Q: The target is a cyclic nucleotide-binding domain protein from Alphaproteobacteria, possibly just one domain of it, and the binder is a 94-residue minibinder.

Target sequence: MLPEPYDLLPTTALSPQSVAAGDVLFRQGTRTRGLYVLKSGRVHLERVGPNGERLIIHRAGPGTSFAEASVFSERYHCDAIIMDAGELVRIDKSAVLAAFGNPDFARAYACLAAQQVQAHRQIMEIVGIRRAEDRVMAGIVAGFLDGTVVDFAVRLQLTQETTYRALRALVEAGRVINPSRGTYRLA

Starting binder: HKLTKKEFKKFLDNFMKELEELHKEAAKKFGEEYLSFVSDDDIKDLRFLKKSLVKNFDYYKDDAKEFVRIFRGLMKGFKELYDDFEKLEKRRKR

Backbone model:
Amino acid sequence: MLPEPYDLLPTTALSPQSVAAGDVLFRQGTRTRGLYVLKSGRVHLERVGPNGERLIIHRAGPGTSFAEASVFSERYHCDAIIMDAGELVRIDKSAVLAAFGNPDFARAYACLAAQQVQAHRQIMEIVGIRRAEDRVMAGIVAGFLDGTVVDFAVRLQLTQETTYRALRALVEAGRVINPSRGTYRLA
Amino acid sequence: HKLTKKEFKKFLDNFMKELEELHKEAAKKFGEEYLSFVSDDDIKDLRFLKKSLVKNFDYYKDDAKEFVRIFRGLMKGFKELYDDFEKLEKRRKR
Repeated sequence: MLPEPYDLLPTTALSPQSVAAGDVLFRQGTRTRGLYVLKSGRVHLERVGPNGERLIIHRAGPGTSFAEASVFSERYHCDAIIMDAGELVRIDKSAVLAAFGNPDFARAYACLAAQQVQAHRQIMEIVGIRRAEDRVMAGIVAGFLDGTVVDFAVRLQLTQETTYRALRALVEAGRVINPSRGTYRLA
Repeated sequence: HKLTKKEFKKFLDNFMKELEELHKEAAKKFGEEYLSFVSDDDIKDLRFLKKSLVKNFDYYKDDAKEFVRIFRGLMKGFKELYDDFEKLEKRRKR
């Protein structure tokens, strides 16, 4: 079952696809085909910043959509990397454009846009925290540590060394627990 | 009571004008970091949505006030995101 608003689309608009961990679904600068709904697995949307740094723009989990902006753009603005194997559905941009004739689809689409703006604000709040320990703590609270510490560090715009140092300090302070190698959660 | 098509279009036209001005200023001031969050194509998507809502007003007229509320929330969100970028840039300069 597709998430709103794409649950309103006919099945003829849907192109199912299986993907493996490590696959690149699309690359920054390539021509857009449409957006995607992830049924299982995990996807990172990533972009190379102006200084060559890698930025995680979005993490897509099961039941969510991504690459929605491709509907009106000619080229993807980020890479989509498959982190965990799974199943997804591509929705061609022509099908989305046609769906704007449906008022229920248009309302749901507008609500989704509002939700995405708030998600961007959350990322900006965290990245704006100056002290690394505080930024790492905020990232854990927000649920951004849902994969490797390396990926977490990239999302927070910190070095791996700084991120591990902050994690160690948080564990020593009793604010975070480290139940197994590479796993951290709130105490 | 209910919004007319003319009133609804005026609201959406004003929304798009204000958003496009905010976006142009943010893109100039904050550059690629801002554009990685809110692209030119995101603005085009909203312009297309606005055109579609006005074109199909007869289907939306009972929901027009709800769309106004949604779009006001969107504008507030874009302004707050702009403020977030201003705070970040001041912190990096000082």

Where do they meet?

A: Mostly on target helices. The site includes nonpolar residues such as Phe72, Phe100, Ala110, Ala114 and Met124, along with the charged Arg107 and Arg121. The binder faces it mainly with helix 3. Every structure and effect here is predicted; none is measured.

Q: With the starting binder as the template, what does Tyr60Phe in helix 3 do?

A: It is predicted to weaken binding. Tyr60 rests against target Pro103 and Ala106 and hydrogen-bonds to the backbone of target Phe100. Phenylalanine keeps the ring, yet the variant cannot be placed reliably, suggesting that the hydroxyl matters.

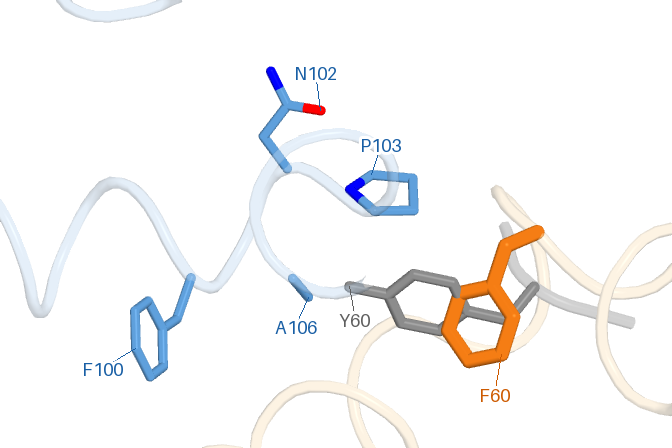
Tyr60Phe, with the old side chain gray, the new one orange, and target Phe100, Asn102, Pro103 and Ala106 blue. Here and below, any dashes link polar atoms that lie close in one sampled model; the discussion ignores those that don't recur across predictions.

Q: And Glu66Tyr, further along that helix?

A: It is expected to hurt. Glu66 lies against target Arg107, and with tyrosine the binding mode becomes uncertain. A bulky, neutral ring probably suits that arginine less than a carboxylate does.

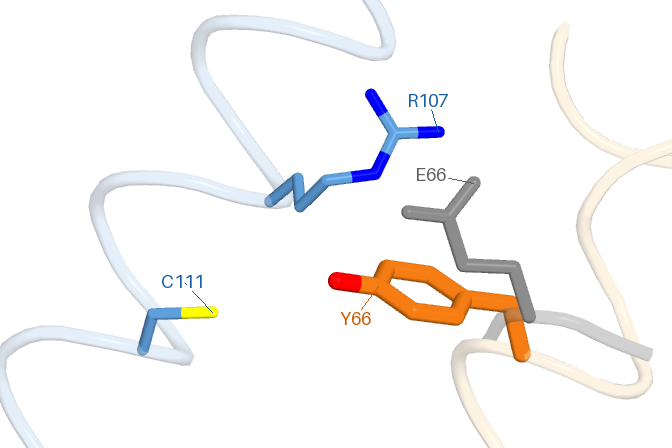
Glu66Tyr beside target Arg107 and Cys111.

Q: What about Ser36Asn in helix 2?

A: That replacement is predicted to be neutral, so the template stays. Serine grazes target Arg47 and Ile57; asparagine also brushes target Leu55, but neither makes substantial contact.

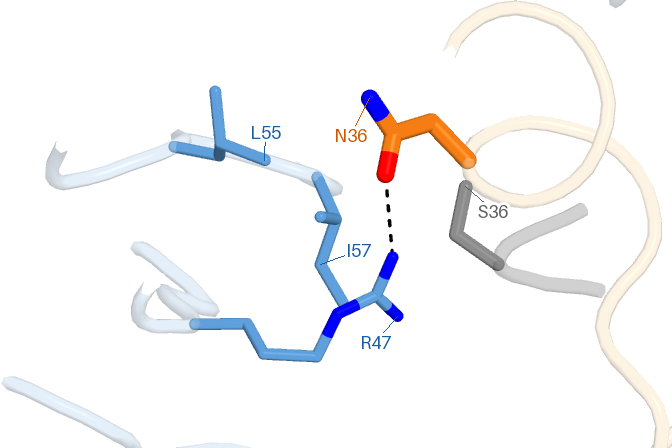
Ser36Asn with target Arg47, Leu55 and Ile57.

Q: How does Phe71Trp in helix 3 fare?

A: It is computed to be unfavorable. Phe71 only skims target Ala110, so its contacts hardly explain why the variant lacks a dependable pose. The larger ring might disturb the binder's own packing.

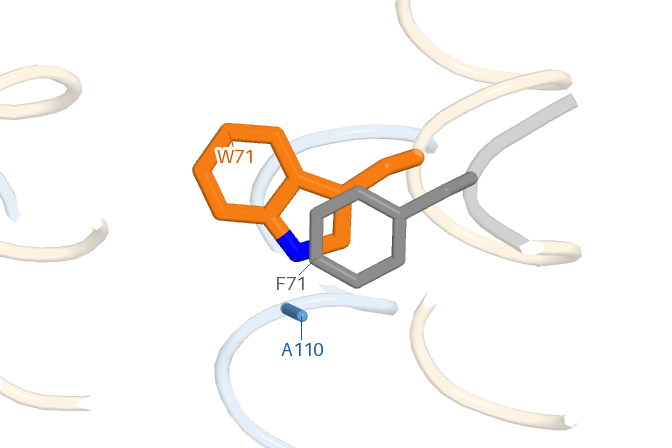
Phe71Trp near target Ala110.

Q: And Ile70Lys next door?

A: This is predicted to be deleterious. Ile70 covers target Ala110 and Cys111, while the lysine variant finds no clear placement. Burying a charge on that nonpolar patch is probably costly.

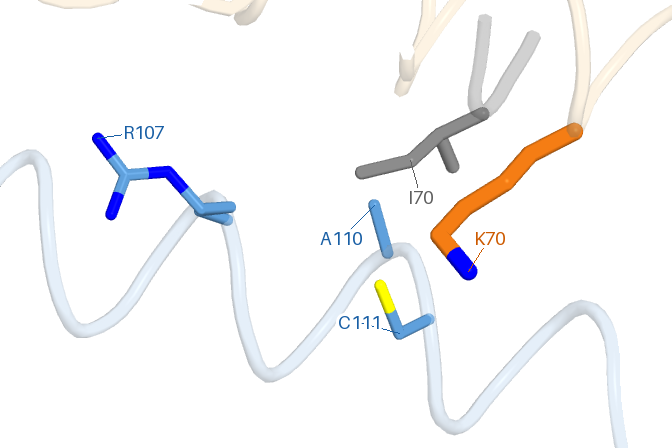
Ile70Lys with target Arg107, Ala110 and Cys111.

Q: What happens with Gly77Trp, also in helix 3?

A: Binding is predicted to weaken. Gly77 is just within reach of target Val117, Gln118 and Arg121. With tryptophan no convincing complex emerges, perhaps because the helices approach too closely to admit it.

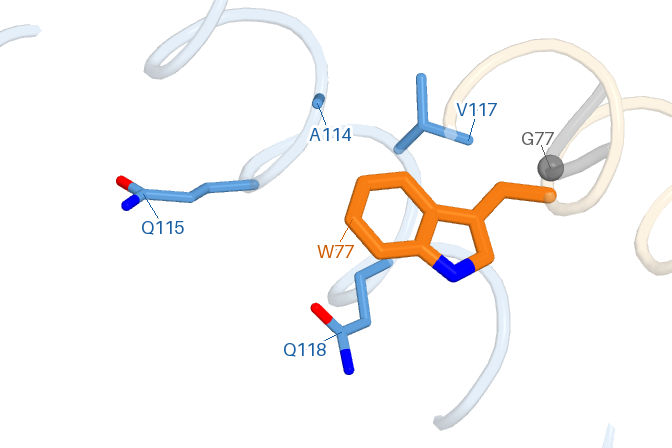
Gly77Trp with target Ala114, Gln115, Val117 and Gln118.

Q: What of the charge reversal Glu32Lys in helix 2?

A: It is expected to make little difference and is not kept. A salt bridge to target Arg47 gives way to a glancing contact with target Pro50, and binder Arg91 loses a backbone hydrogen bond to target Arg130. Both links appear dispensable.

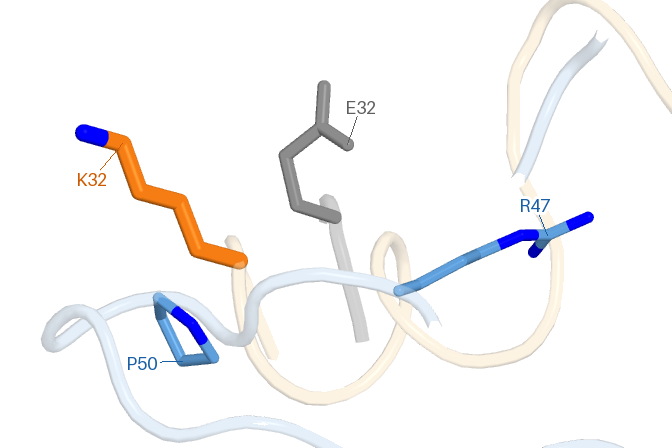
Glu32Lys near target Arg47 and Pro50.

Q: And Leu81Asp in helix 3?

A: It is computed to be unfavorable. Leu81 nestles against target His120, Arg121 and Met124. Aspartate is shorter and costly to strip of water, which may explain why the variant has no trustworthy pose.

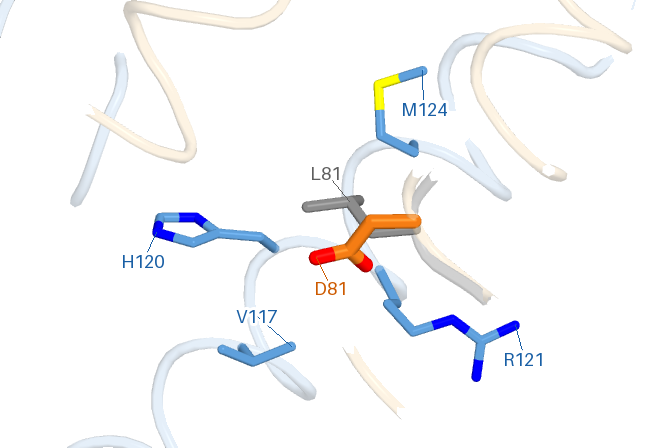
Leu81Asp laid onto the template's pose, with target Val117, His120, Arg121 and Met124.

Q: What does Lys6Glu do in helix 1?

A: It is predicted to be neutral, and the template keeps lysine. Neither side chain makes lasting contact with the target.

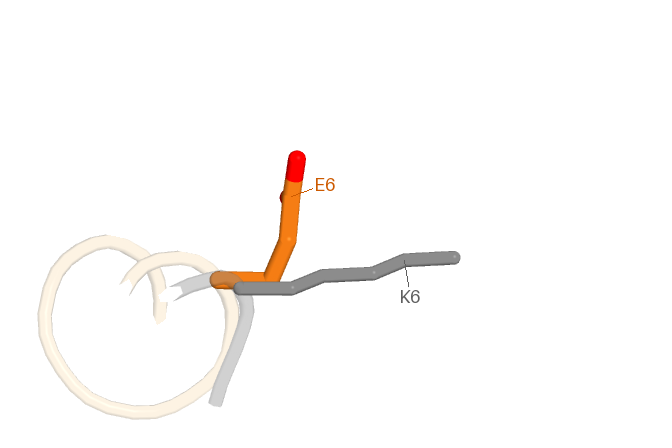
Lys6Glu, with no target residue close enough to draw.

Q: How about Leu74Phe in helix 3?

A: That is expected to hurt. Leu74 fits against target Ala113 and Ala114, whereas phenylalanine leaves the binder's position unresolved. Both are hydrophobic, so size or shape is the likely problem.

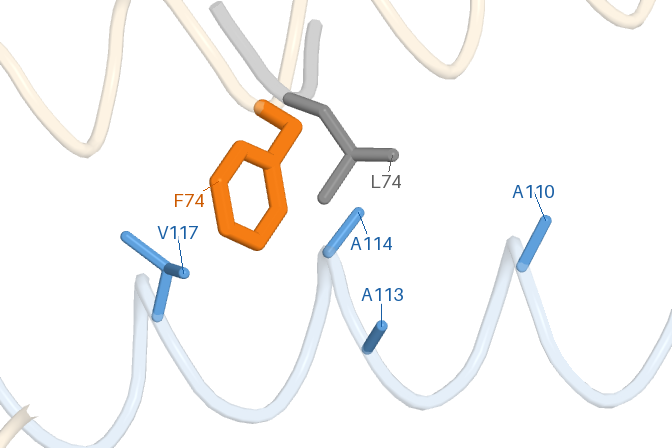
Leu74Phe with target Ala110, Ala113, Ala114 and Val117.

Q: And Glu80Lys on the same helix?

A: It is predicted to weaken binding. Glu80 lies along target Arg121 and forms a salt bridge with it. The variant cannot be docked with confidence, plausibly because attraction turns into repulsion.

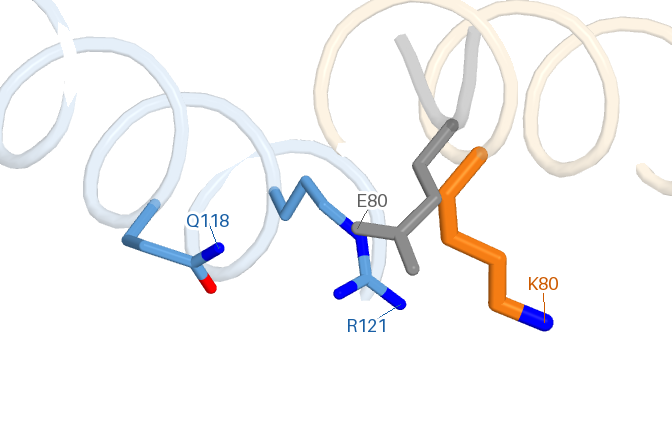
Glu80Lys beside target Gln118 and Arg121.

Q: What comes of the round with Tyr59Lys, also in helix 3?

A: It is predicted to strengthen binding greatly, and this variant becomes the template. Tyrosine leans on target Pro103; lysine meets target Gly101 instead. Binder Ser52 and Asn56 also gain contact with target Phe100, and binder Leu49 with target Tyr109. Trading a rigid ring for a flexible chain may let this stretch of helix settle better.

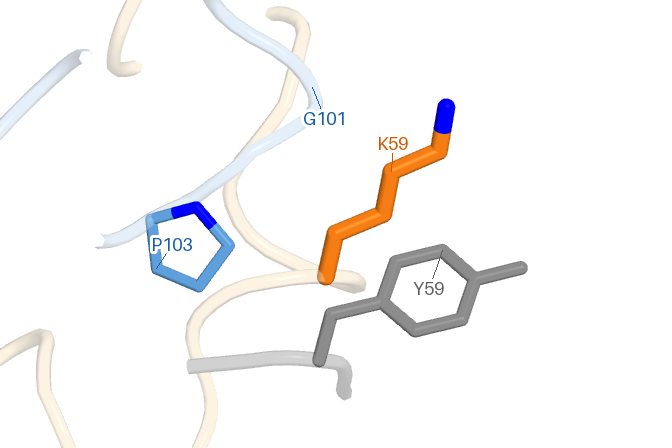
Tyr59Lys with target Gly101 and Pro103.

Q: On that template, what does Leu74Asp do?

A: It is predicted to be strongly deleterious. Leu74 now sits against target Ala114 and Val117, and aspartate yields no reliable complex, probably because it puts a charge on a nonpolar surface. Together with Leu74Phe, this suggests that both hydrophobicity and fit matter here.

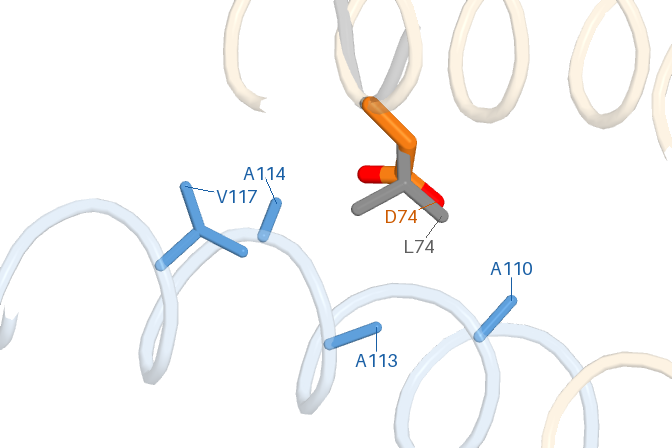
Leu74Asp with target Ala110, Ala113, Ala114 and Val117.

Q: And Phe85Pro, later in helix 3?

A: It is expected to hurt badly. Phe85 presses against target Met124, while the variant has no well-defined placement. Proline removes the aromatic ring and cannot donate a backbone hydrogen bond, so it may disrupt both contact and helix.

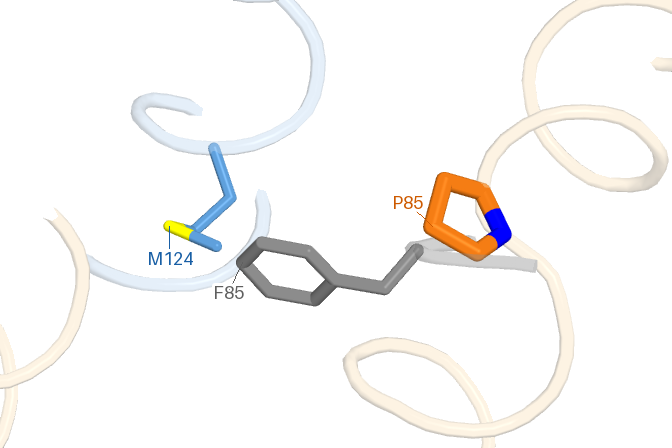
Phe85Pro beside target Met124.

Q: What about Phe37Tyr in helix 2?

A: It is computed to be neutral and is not carried forward. Both residues contact target His120, Ile123 and Met124 and make a backbone hydrogen bond to that histidine, so the hydroxyl seems to add little. Binder Asp84 loses contact with target Met124 at no evident cost.

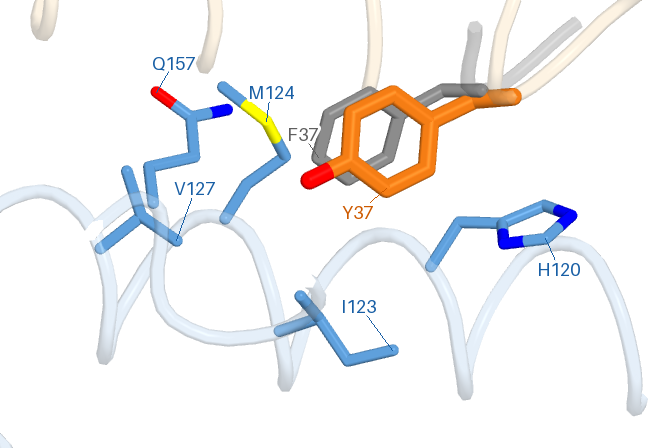
Phe37Tyr with target His120, Ile123, Met124, Val127 and Gln157.

Q: How does Asp45Gly, early in helix 3, turn out?

A: It is predicted to be beneficial and joins the template. Asp45 sits against target Phe72, whereas glycine only brushes that ring and target Tyr109. Binder Asp41 gains contact with target Ala69 and a hydrogen bond to target His77, and binder Leu49 trades target Tyr109 for Ala106. Binder Asn56 and Lys59 lose their contacts with target Phe100 and Gly101, respectively. Removing a carboxylate from an aromatic surface may outweigh those losses and glycine's poor helix propensity.

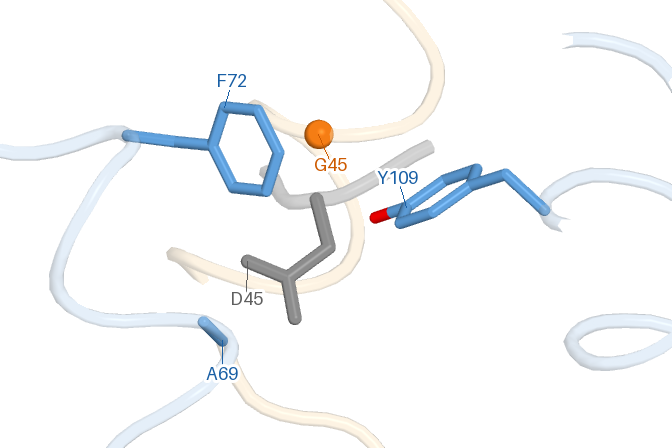
Asp45Gly with target Ala69, Phe72 and Tyr109.

Q: And Asp63Gln in the same helix?

A: It is predicted to be neutral, so aspartate stays. The salt bridge to target Arg107 disappears, and glutamine only just reaches target Pro103. Binder Glu66, also beside that arginine, may compensate.

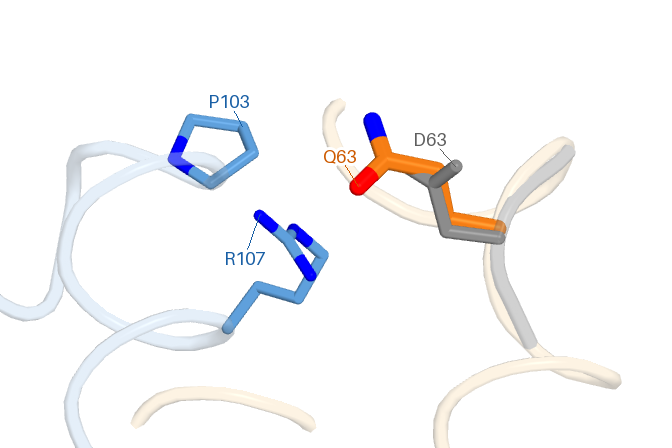
Asp63Gln near target Pro103 and Arg107.

Q: Which design is best overall?

A: Asp45Gly/Tyr59Lys, which is predicted to bind far better than the starting binder and has a confidently modelled interface.

Its sequence: HKLTKKEFKKFLDNFMKELEELHKEAAKKFGEEYLSFVSDDDIKGLRFLKKSLVKNFDKYKDDAKEFVRIFRGLMKGFKELYDDFEKLEKRRKR

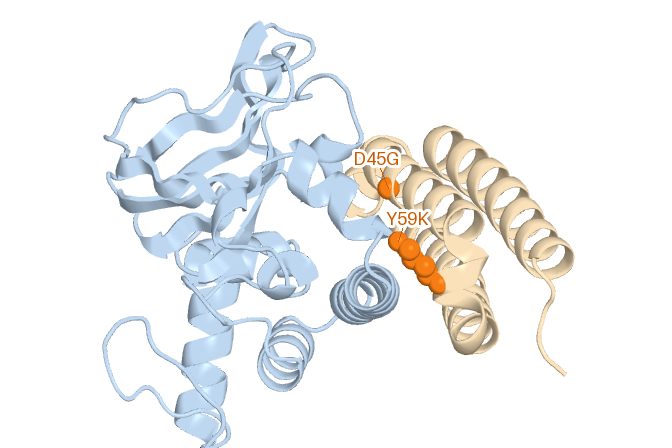
The whole final complex, target pale blue and binder pale orange, with Asp45Gly/Tyr59Lys marked by orange spheres.

Q: What does this target want from a binder?

A: The predictions favor an unbroken helix with a well-fitted hydrophobic face: binder Ile70, Leu74, Leu81 and Phe85 along the target helix from Ala110 to Met124. Around that face, they favor Tyr60 for its hydrogen bond, and Glu66 and Glu80 beside target Arg107 and Arg121. They also prefer lysine to tyrosine at binder position 59, and glycine to aspartate at 45, opposite target Phe72.

Binder positions 6, 32, 36, 37 and 63 tolerate the replacements tried, so not every modelled salt bridge seems to matter. The predictions argue against charge at 70, 74 or 81, added aromatic bulk at 66, 71, 74 or 77, a positive residue at 80, and proline at 85.